Mutating a minibinder against a Pseudomonas AbiEi domain protein

The target was the transcriptional regulator AbiEi antitoxin N-terminal domain-containing protein from the Pseudomonas aeruginosa group.

Target sequence: MTRLKLIRVLNELAAQGIWCISHRNLGRLFGEAGKGLTVALARHSKDQLITRLGKGFYLVPNAPRPLNHLEQLANWLRPDDWFYLSLESALHEADWISQIPNRLTFMTSGRSYVYDTSVGIIEFVHTERSPDEWLPQTRLNDFRGIRIAPPELALQDLKRVGRNLDLVRPEDERD

Starting binder: DKEEQKKQIDNNLKDMFKLFVRFIRELASTDSPDVKEQLKAKYGIKFSNDIAIFFVLVKLFFD

A model of the two together, with the target as the first chain:
């Protein structure tokens, strides 16, 4: 990939509102793969033409990030897993925890993992909870592109994980 | 090189077609309206980056 072709591709990505792109999708756009692609992207990242986000993703320059960029990234990181917002994030959004979490926290069908990226922290925690149990209780937030647990489900999940229960407001203090 | 570009475009189209076929197969595997809506959201949200790249690819190689 040449410098001029990269600039053209990045400008088109930004024009289409694409703020983040995977290593694989850059390879598709340039017809490149393997070590050659990795070396080329490392060189252009060193030259500050493109910014590495981590986890096989790159920031597109001059593309503003939407307010829901972490929710988008979570969906792009886990295309084959289901997940829903739960635990500290869902509890804080419902005002059952006053301490502001430093991450988005999800229950997932996939492996537990913490994606610590330059644009934020995404935590996935594995659960054996059946979709028959959580799906009727959650709703898709259309703007955010994620399903969100109500605080009752999020607390059940937090109890199963067994952490930060001391941060949860007493029942008589939950509006 | 035009021949390598044509091969790249063909491979990318095959990848996008596989994604579409996967979506249709999963839709056909259920009669539940709730599951169908979940599948539409899944493919519209989780693969939005891949779908958008397809249109960028077409523009860059067919202009």
């Amino acid at each position: 990939m040449t410098r001029l072709k990269l600039i053209r591709v990045l400008n088109e990505l930004a024009a289409q509102g694409i703020w983040c792109i995977s290593h694989r999708n850059l390879g598709r756009l340039f017809g490149e793969a393997g070590k050659g692609l990795t070396v080329a992207l490392a060189r252009h990242s060193k030259d500050q033409l493109i910014t590495r986000l981590g986890k096989g993703f790159y920031l597109v320059p001059n593309a503003p990030r939407p307010l829901n960029h972490l929710e988008q990234l979570a969906n792009w990181l886990r295309p084959d897993d289901w997940f829903y917002l739960s635990l500290e994030s869902a509890l804080h959004e419902a005002d059952w925890i006053s301490q502001i979490p430093n991450r988005l926290t999800f229950m997932t069908s996939g492996r537990s993992y913490v994606y610590d990226t330059s644009v934020g922290i995404i935590e996935f925690v594995h659960t054996e909870r059946s979709p028959d149990e959580w799906l009727p209780q959650t709703r898709l937030n259309d703007f955010r592109g994620i399903r969100i647990a109500p605080p009752e489900l999020a607390l059940q999940d937090l109890k199963r994980v067994g952490r930060n229960l001391d941060l949860v407001r007493p029942e008589d203090e939950r509006d | 090189d035009k021949e390598e570009q044509k091969k790249q475009i063909d491979n990318n189209l095959k990848d996008m077609f596989k994604l579409f076929v996967r979506f249709i197969r999963e839709l056909a595997s259920t009669d539940s309206p709730d599951v169908k809506e979940q599948l539409k959201a899944k493919y519209g949200i989780k693969f939005s980056n891949d779908i958008a790249i397809f249109f960028v690819l077409v523009k860059l190689f067919f202009d």

All structures and binding effects here are model predictions, and experiments might show something different.

Round 1 made F61Y in the binder's second helix, where F61 had no lasting contact with the target. The interface was predicted to be about as stable as before, and the starting binder remained the parent sequence. Y61 found no steady partner either, so the added hydroxyl probably had little to do.

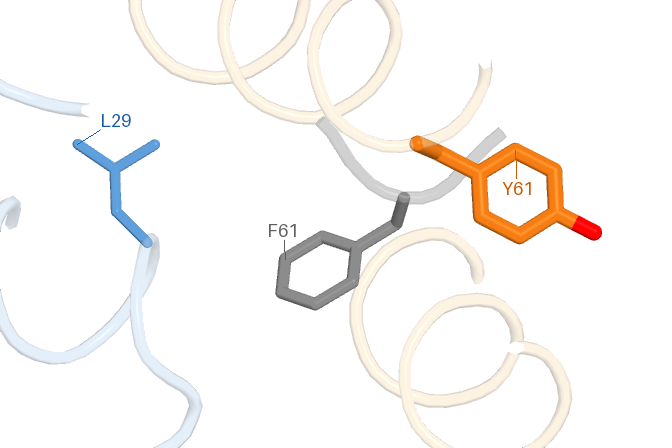
F61Y near target L29, with the old side chain gray, the new one orange and target residues blue. In every panel, a dashed line is a polar contact in that particular model; the text follows the consensus of the predictions, so the two can differ.

Round 2 tried M16E in the first helix, at another residue without a steady target contact. Predicted affinity came out far lower, and the mutation was dropped. The variant had no reliable pose, and lost contacts cannot explain that. Methionine may support the binder's own packing, which a charge would disturb.

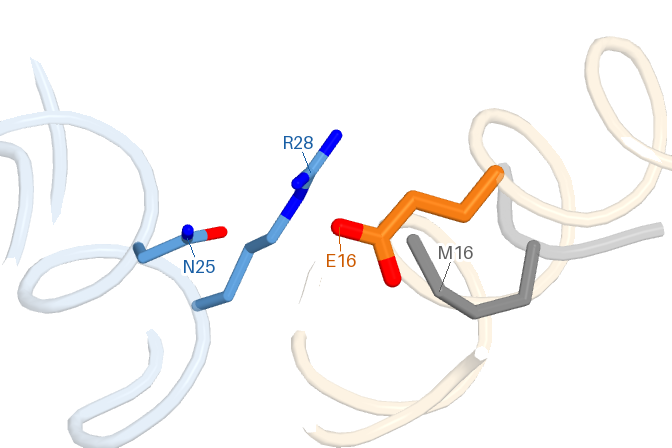
M16E overlaid on the parent's pose, near target N25 and R28.

Round 3 put glutamine at the same position, M16Q. This substitution greatly reduced predicted affinity and was discarded. Again no dependable pose emerged. Since glutamine is neutral, charge alone would not account for both results, and the position more likely needs a hydrophobic side chain.

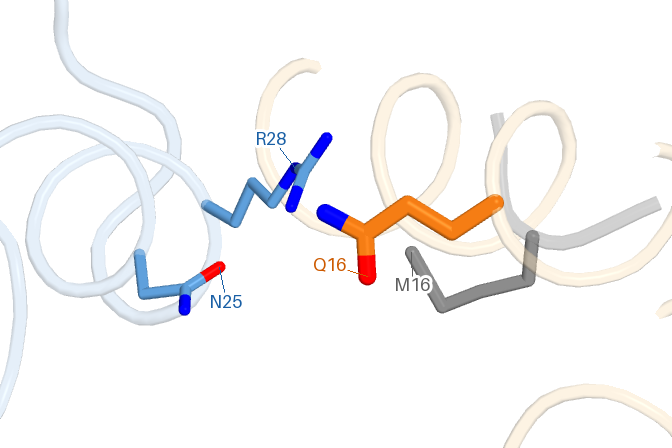
M16Q overlaid on the parent's pose, near target N25 and R28.

Round 4 made I53D in the second helix, where the isoleucine lay against target I21, N25 and L29. The modelled grip was far worse, so I53 stayed. The complex could not be placed with confidence, probably because a carboxylate is costly to bury against a largely nonpolar patch.

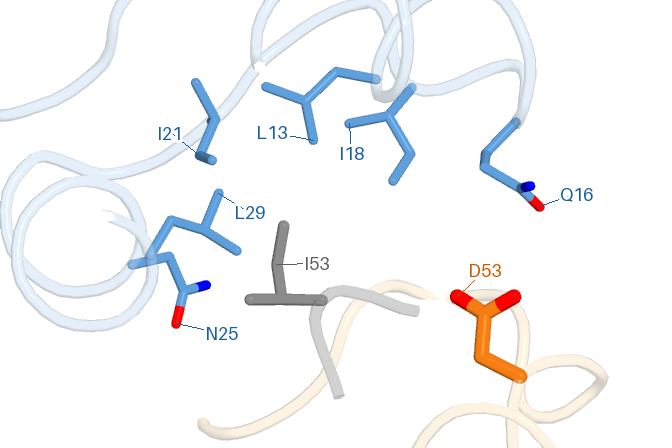
I53D overlaid on the parent's pose, among target L13, Q16, I18, I21, N25 and L29.

Round 5 changed the neighboring alanine, which rested on target I18, with A52P. The predicted interface was far less stable, and the parent sequence was kept. No clear binding arrangement was found. Proline lacks the amide hydrogen a helix needs, and it likely distorted the stretch carrying I53 and V56.

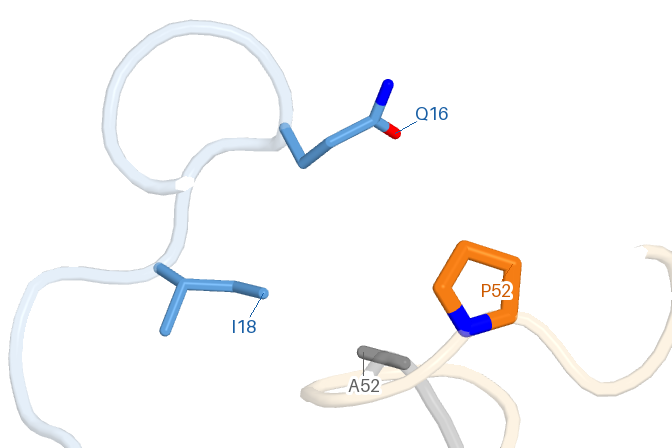
A52P overlaid on the parent's pose, beside target Q16 and I18.

Round 6 tried K42L, replacing a second-helix lysine that only grazed target P79. Computed affinity was lower, and the mutation was set aside. The variant's pose was uncertain, and so faint an original contact does little to explain the loss.

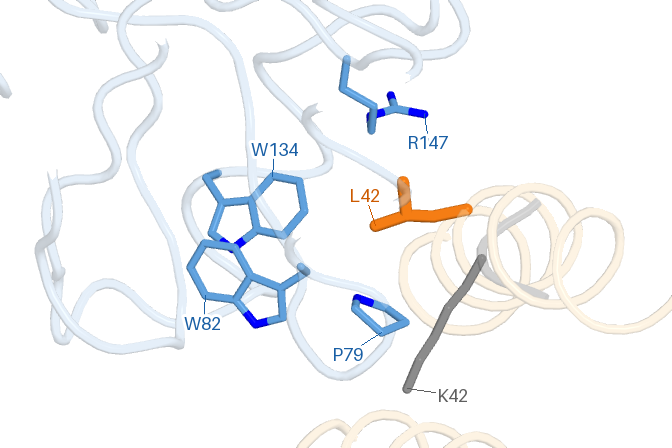
K42L with target P79, W82, W134 and R147.

Round 7 shortened a second-helix leucine that sat on target L29, with L57A. The substitution was roughly neutral for predicted affinity and was not adopted. A57 hardly reached L29, and binder V56 lost its packing on target E12 and L29. However, binder D50 gained a hydrogen bond to target N25 and binder I53 met target I18, which may have compensated.

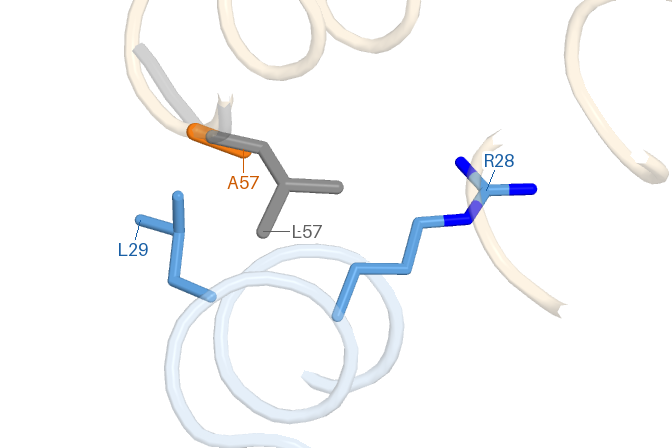
L57A beside target R28 and L29.

Round 8 reversed a charge in the first helix with D15K, where the aspartate had formed a salt bridge with target R28. The binder was predicted to hold the target far less well, and D15 was retained. There was no trustworthy pose. The likely cause was that an attraction to the arginine had become a repulsion.

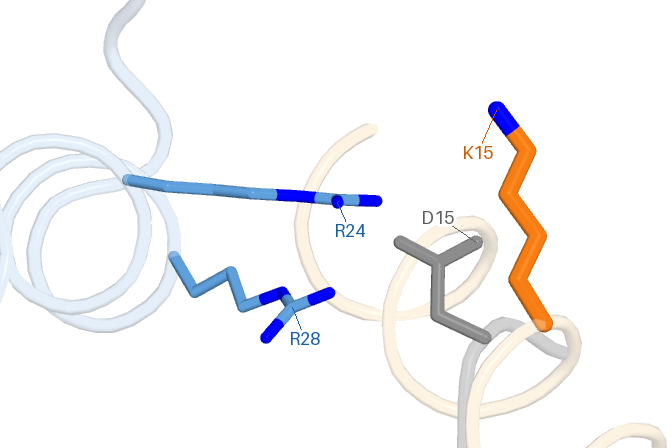
D15K overlaid on the parent's pose, near target R24 and R28.

Round 9 made D63N at the binder's C-terminus, which had no persistent contact with the target. The modelled interface was about as stable as before, and the parent sequence stood. N63 was equally unengaged, suggesting that this charge mattered little.

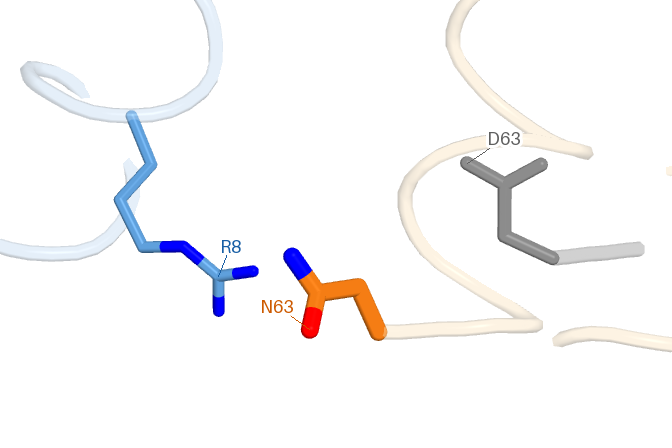
D63N near target R8, with the parent binder overlaid on the new pose.

Round 10 combined Q38V and F47Y in the second helix. Q38 had brushed target W134 and L135, while F47 had lain against target P79. Predicted affinity stayed about where it was, and neither mutation was carried forward. V38 settled against target W82 and R147, whereas Y47 had no steady contact. A gain may have offset a loss, but the two were not tested separately.

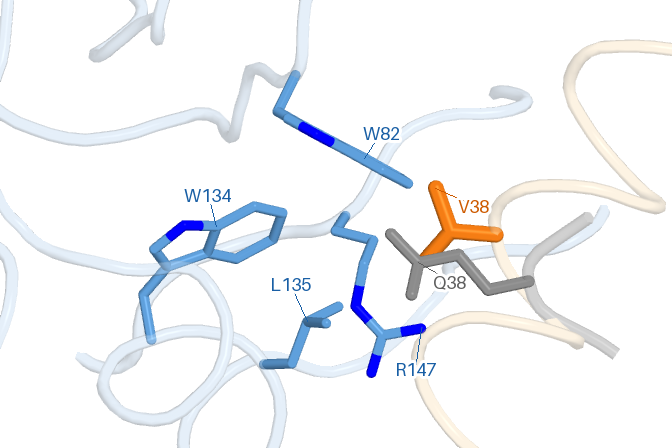
Q38V among target W82, W134, L135 and R147.

Round 11 tried Q8L in the first helix. The glutamine had hydrogen-bonded to the backbone of target R28 and G31 and leaned on G31. The substitution greatly enhanced predicted affinity, and this variant became the parent sequence. L8 now packed against target F30. Elsewhere, binder K46 gained a salt bridge with target D80, and the backbone of binder L60 hydrogen-bonded to target R8. Covering an aromatic ring with leucine was probably worth more than polar bonds that compete with water, though the distant gains may have contributed.

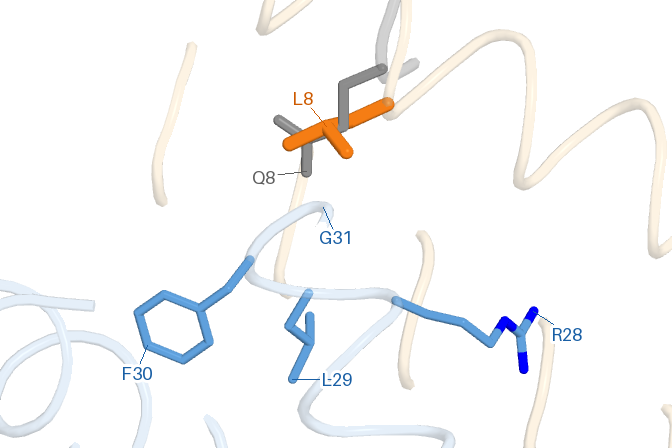
Q8L with target R28, L29, F30 and G31, the earlier binder overlaid on the new pose.

Round 12 made V35S early in the second helix, where the new parent's valine touched target W82. The computed grip was far worse, and the mutation was rejected. No convincing pose remained. A small polar serine would probably be a poor substitute for valine's branched, nonpolar surface against tryptophan.

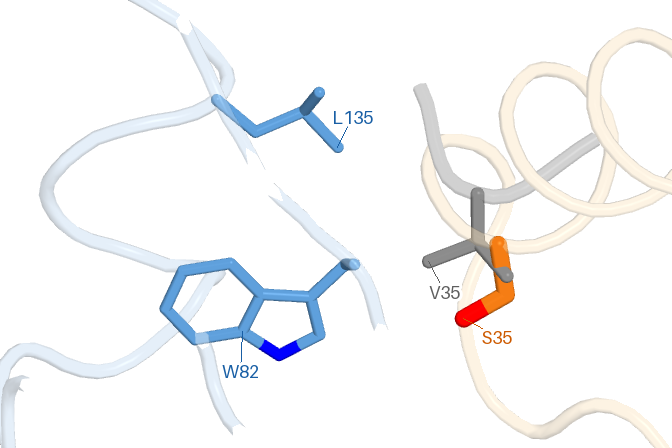
V35S near target W82 and L135.

Round 13 paired V35L with K42L. In this parent, V35 lay on target W82, and K42 hydrogen-bonded to the backbone of target R78 and D81. The predicted interface was far less stable, so both were dropped. L35 moved to target P131 and L135, while L42 only skimmed target L140 and G145. Despite some new contacts elsewhere, binder L8 left target F30 and binder E37 lost its salt bridge with target R147. Leucine's side chain cannot donate lysine's hydrogen bonds, and K42L had already hurt on its own in the starting binder, but the share due to V35L could not be separated.

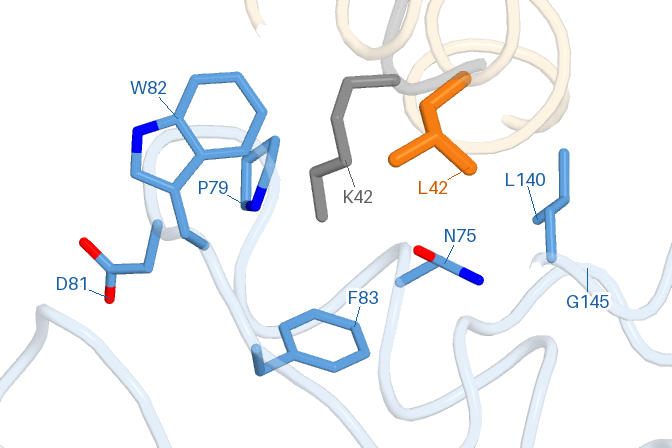
K42L among target N75, P79, D81, W82, F83, L140 and G145.

Round 14 enlarged a second-helix alanine that touched target L140, with A41H. Predicted affinity was higher, and the variant became the parent sequence. H41 kept that contact, extended to target G145 and hydrogen-bonded to its backbone. The ring's combination of surface and polar bonding probably outweighed the packing lost between binder E37 and target L140, and between binder A52 and target I18.

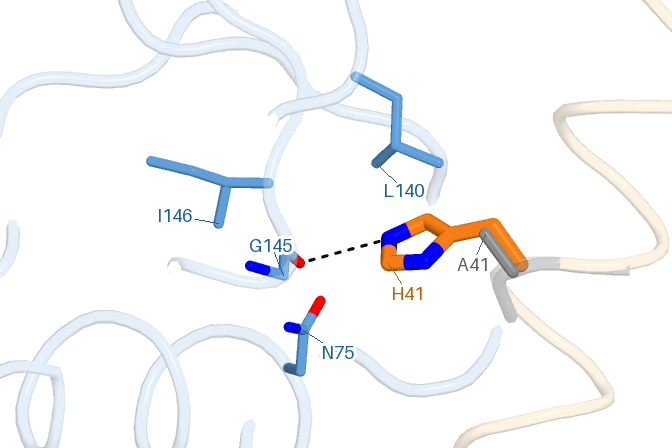
A41H with target N75, L140, G145 and I146.

Round 15 replaced an asparagine in each helix, N12A and N49L. N12 had hydrogen-bonded to target R28, and N49 to target W76. Together the substitutions enhanced predicted affinity, and both entered the parent sequence. A12 made no steady contact, and L49 only lightly touched target I18 and N25. Binder D15 now packed against target R28 and binder A52 against target Q16 and I18, although binder L60 left target V9. Closer seating of the neighbors, or the stronger helix preference of alanine and leucine, might explain the gain, but neither mutation can be credited alone.

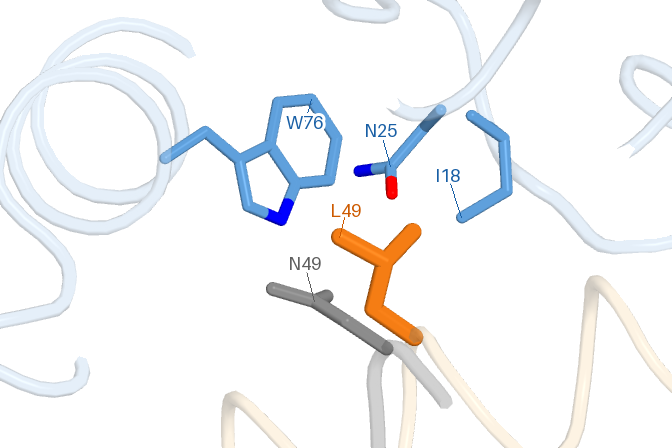
N49L near target I18, N25 and W76.

Round 16 made L60E near the end of the second helix, where leucine lay along target R8. The binder was predicted to grip about the same, and the parent sequence was unchanged. E60 packed against target K5 and R8 and formed a salt bridge with R8, while binder Q5 gained a hydrogen bond to target K5. Exposed charge pairs often yield little once the cost of shedding water is paid, which may be why these brought no clear benefit.

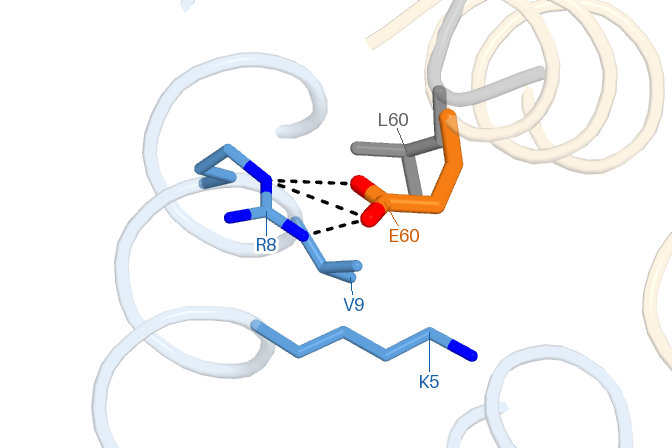
L60E with target K5, R8 and V9.

The best design overall came from round 15 and carried Q8L, N12A, A41H and N49L. Its modelled interface was confident, and its predicted binding was far better than that of the starting binder.

Final binder: DKEEQKKLIDNALKDMFKLFVRFIRELASTDSPDVKEQLKHKYGIKFSLDIAIFFVLVKLFFD

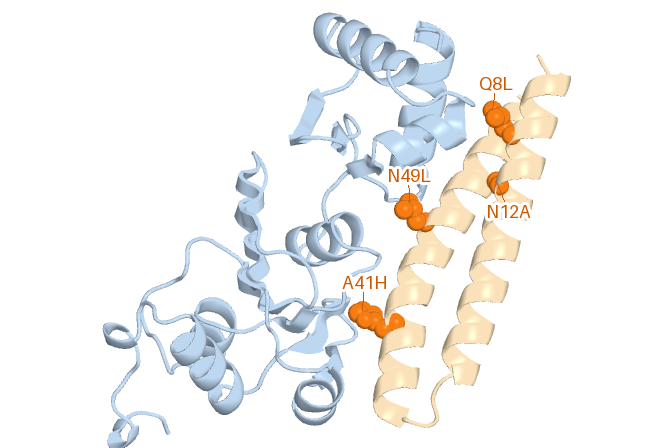
The final complex, with the target pale blue, the binder pale orange and side chains that differ from the start as orange spheres.

For this target, the predictions favored nonpolar binder side chains over the patch around target L29 and F30. Leucine at position 8 covered F30, while I53, V56 and L57 gathered on L29, with position 57 tolerating alanine. At the other end of the interface, they favored histidine at 41 against target L140 and G145, and lysine at 42 bonding to the backbone of target R78 and D81. Complementary charges completed the surface: binder D15 and D50 with target R28, binder R22 and K46 with target D80, binder E37 with target R147, and binder K59 with target E12. Of these pairs, only D15 was tested directly. Alanine at 12 and leucine at 49 were favored as a pair.

The predictions argued against a positive charge at binder position 15, a carboxylate at 53, proline at 52 and leucine at 42. They also disfavored polar replacements for M16 and V35, even though neither had a steady target contact in the final model. The changes tried at 60, 61 and 63 made little predicted difference.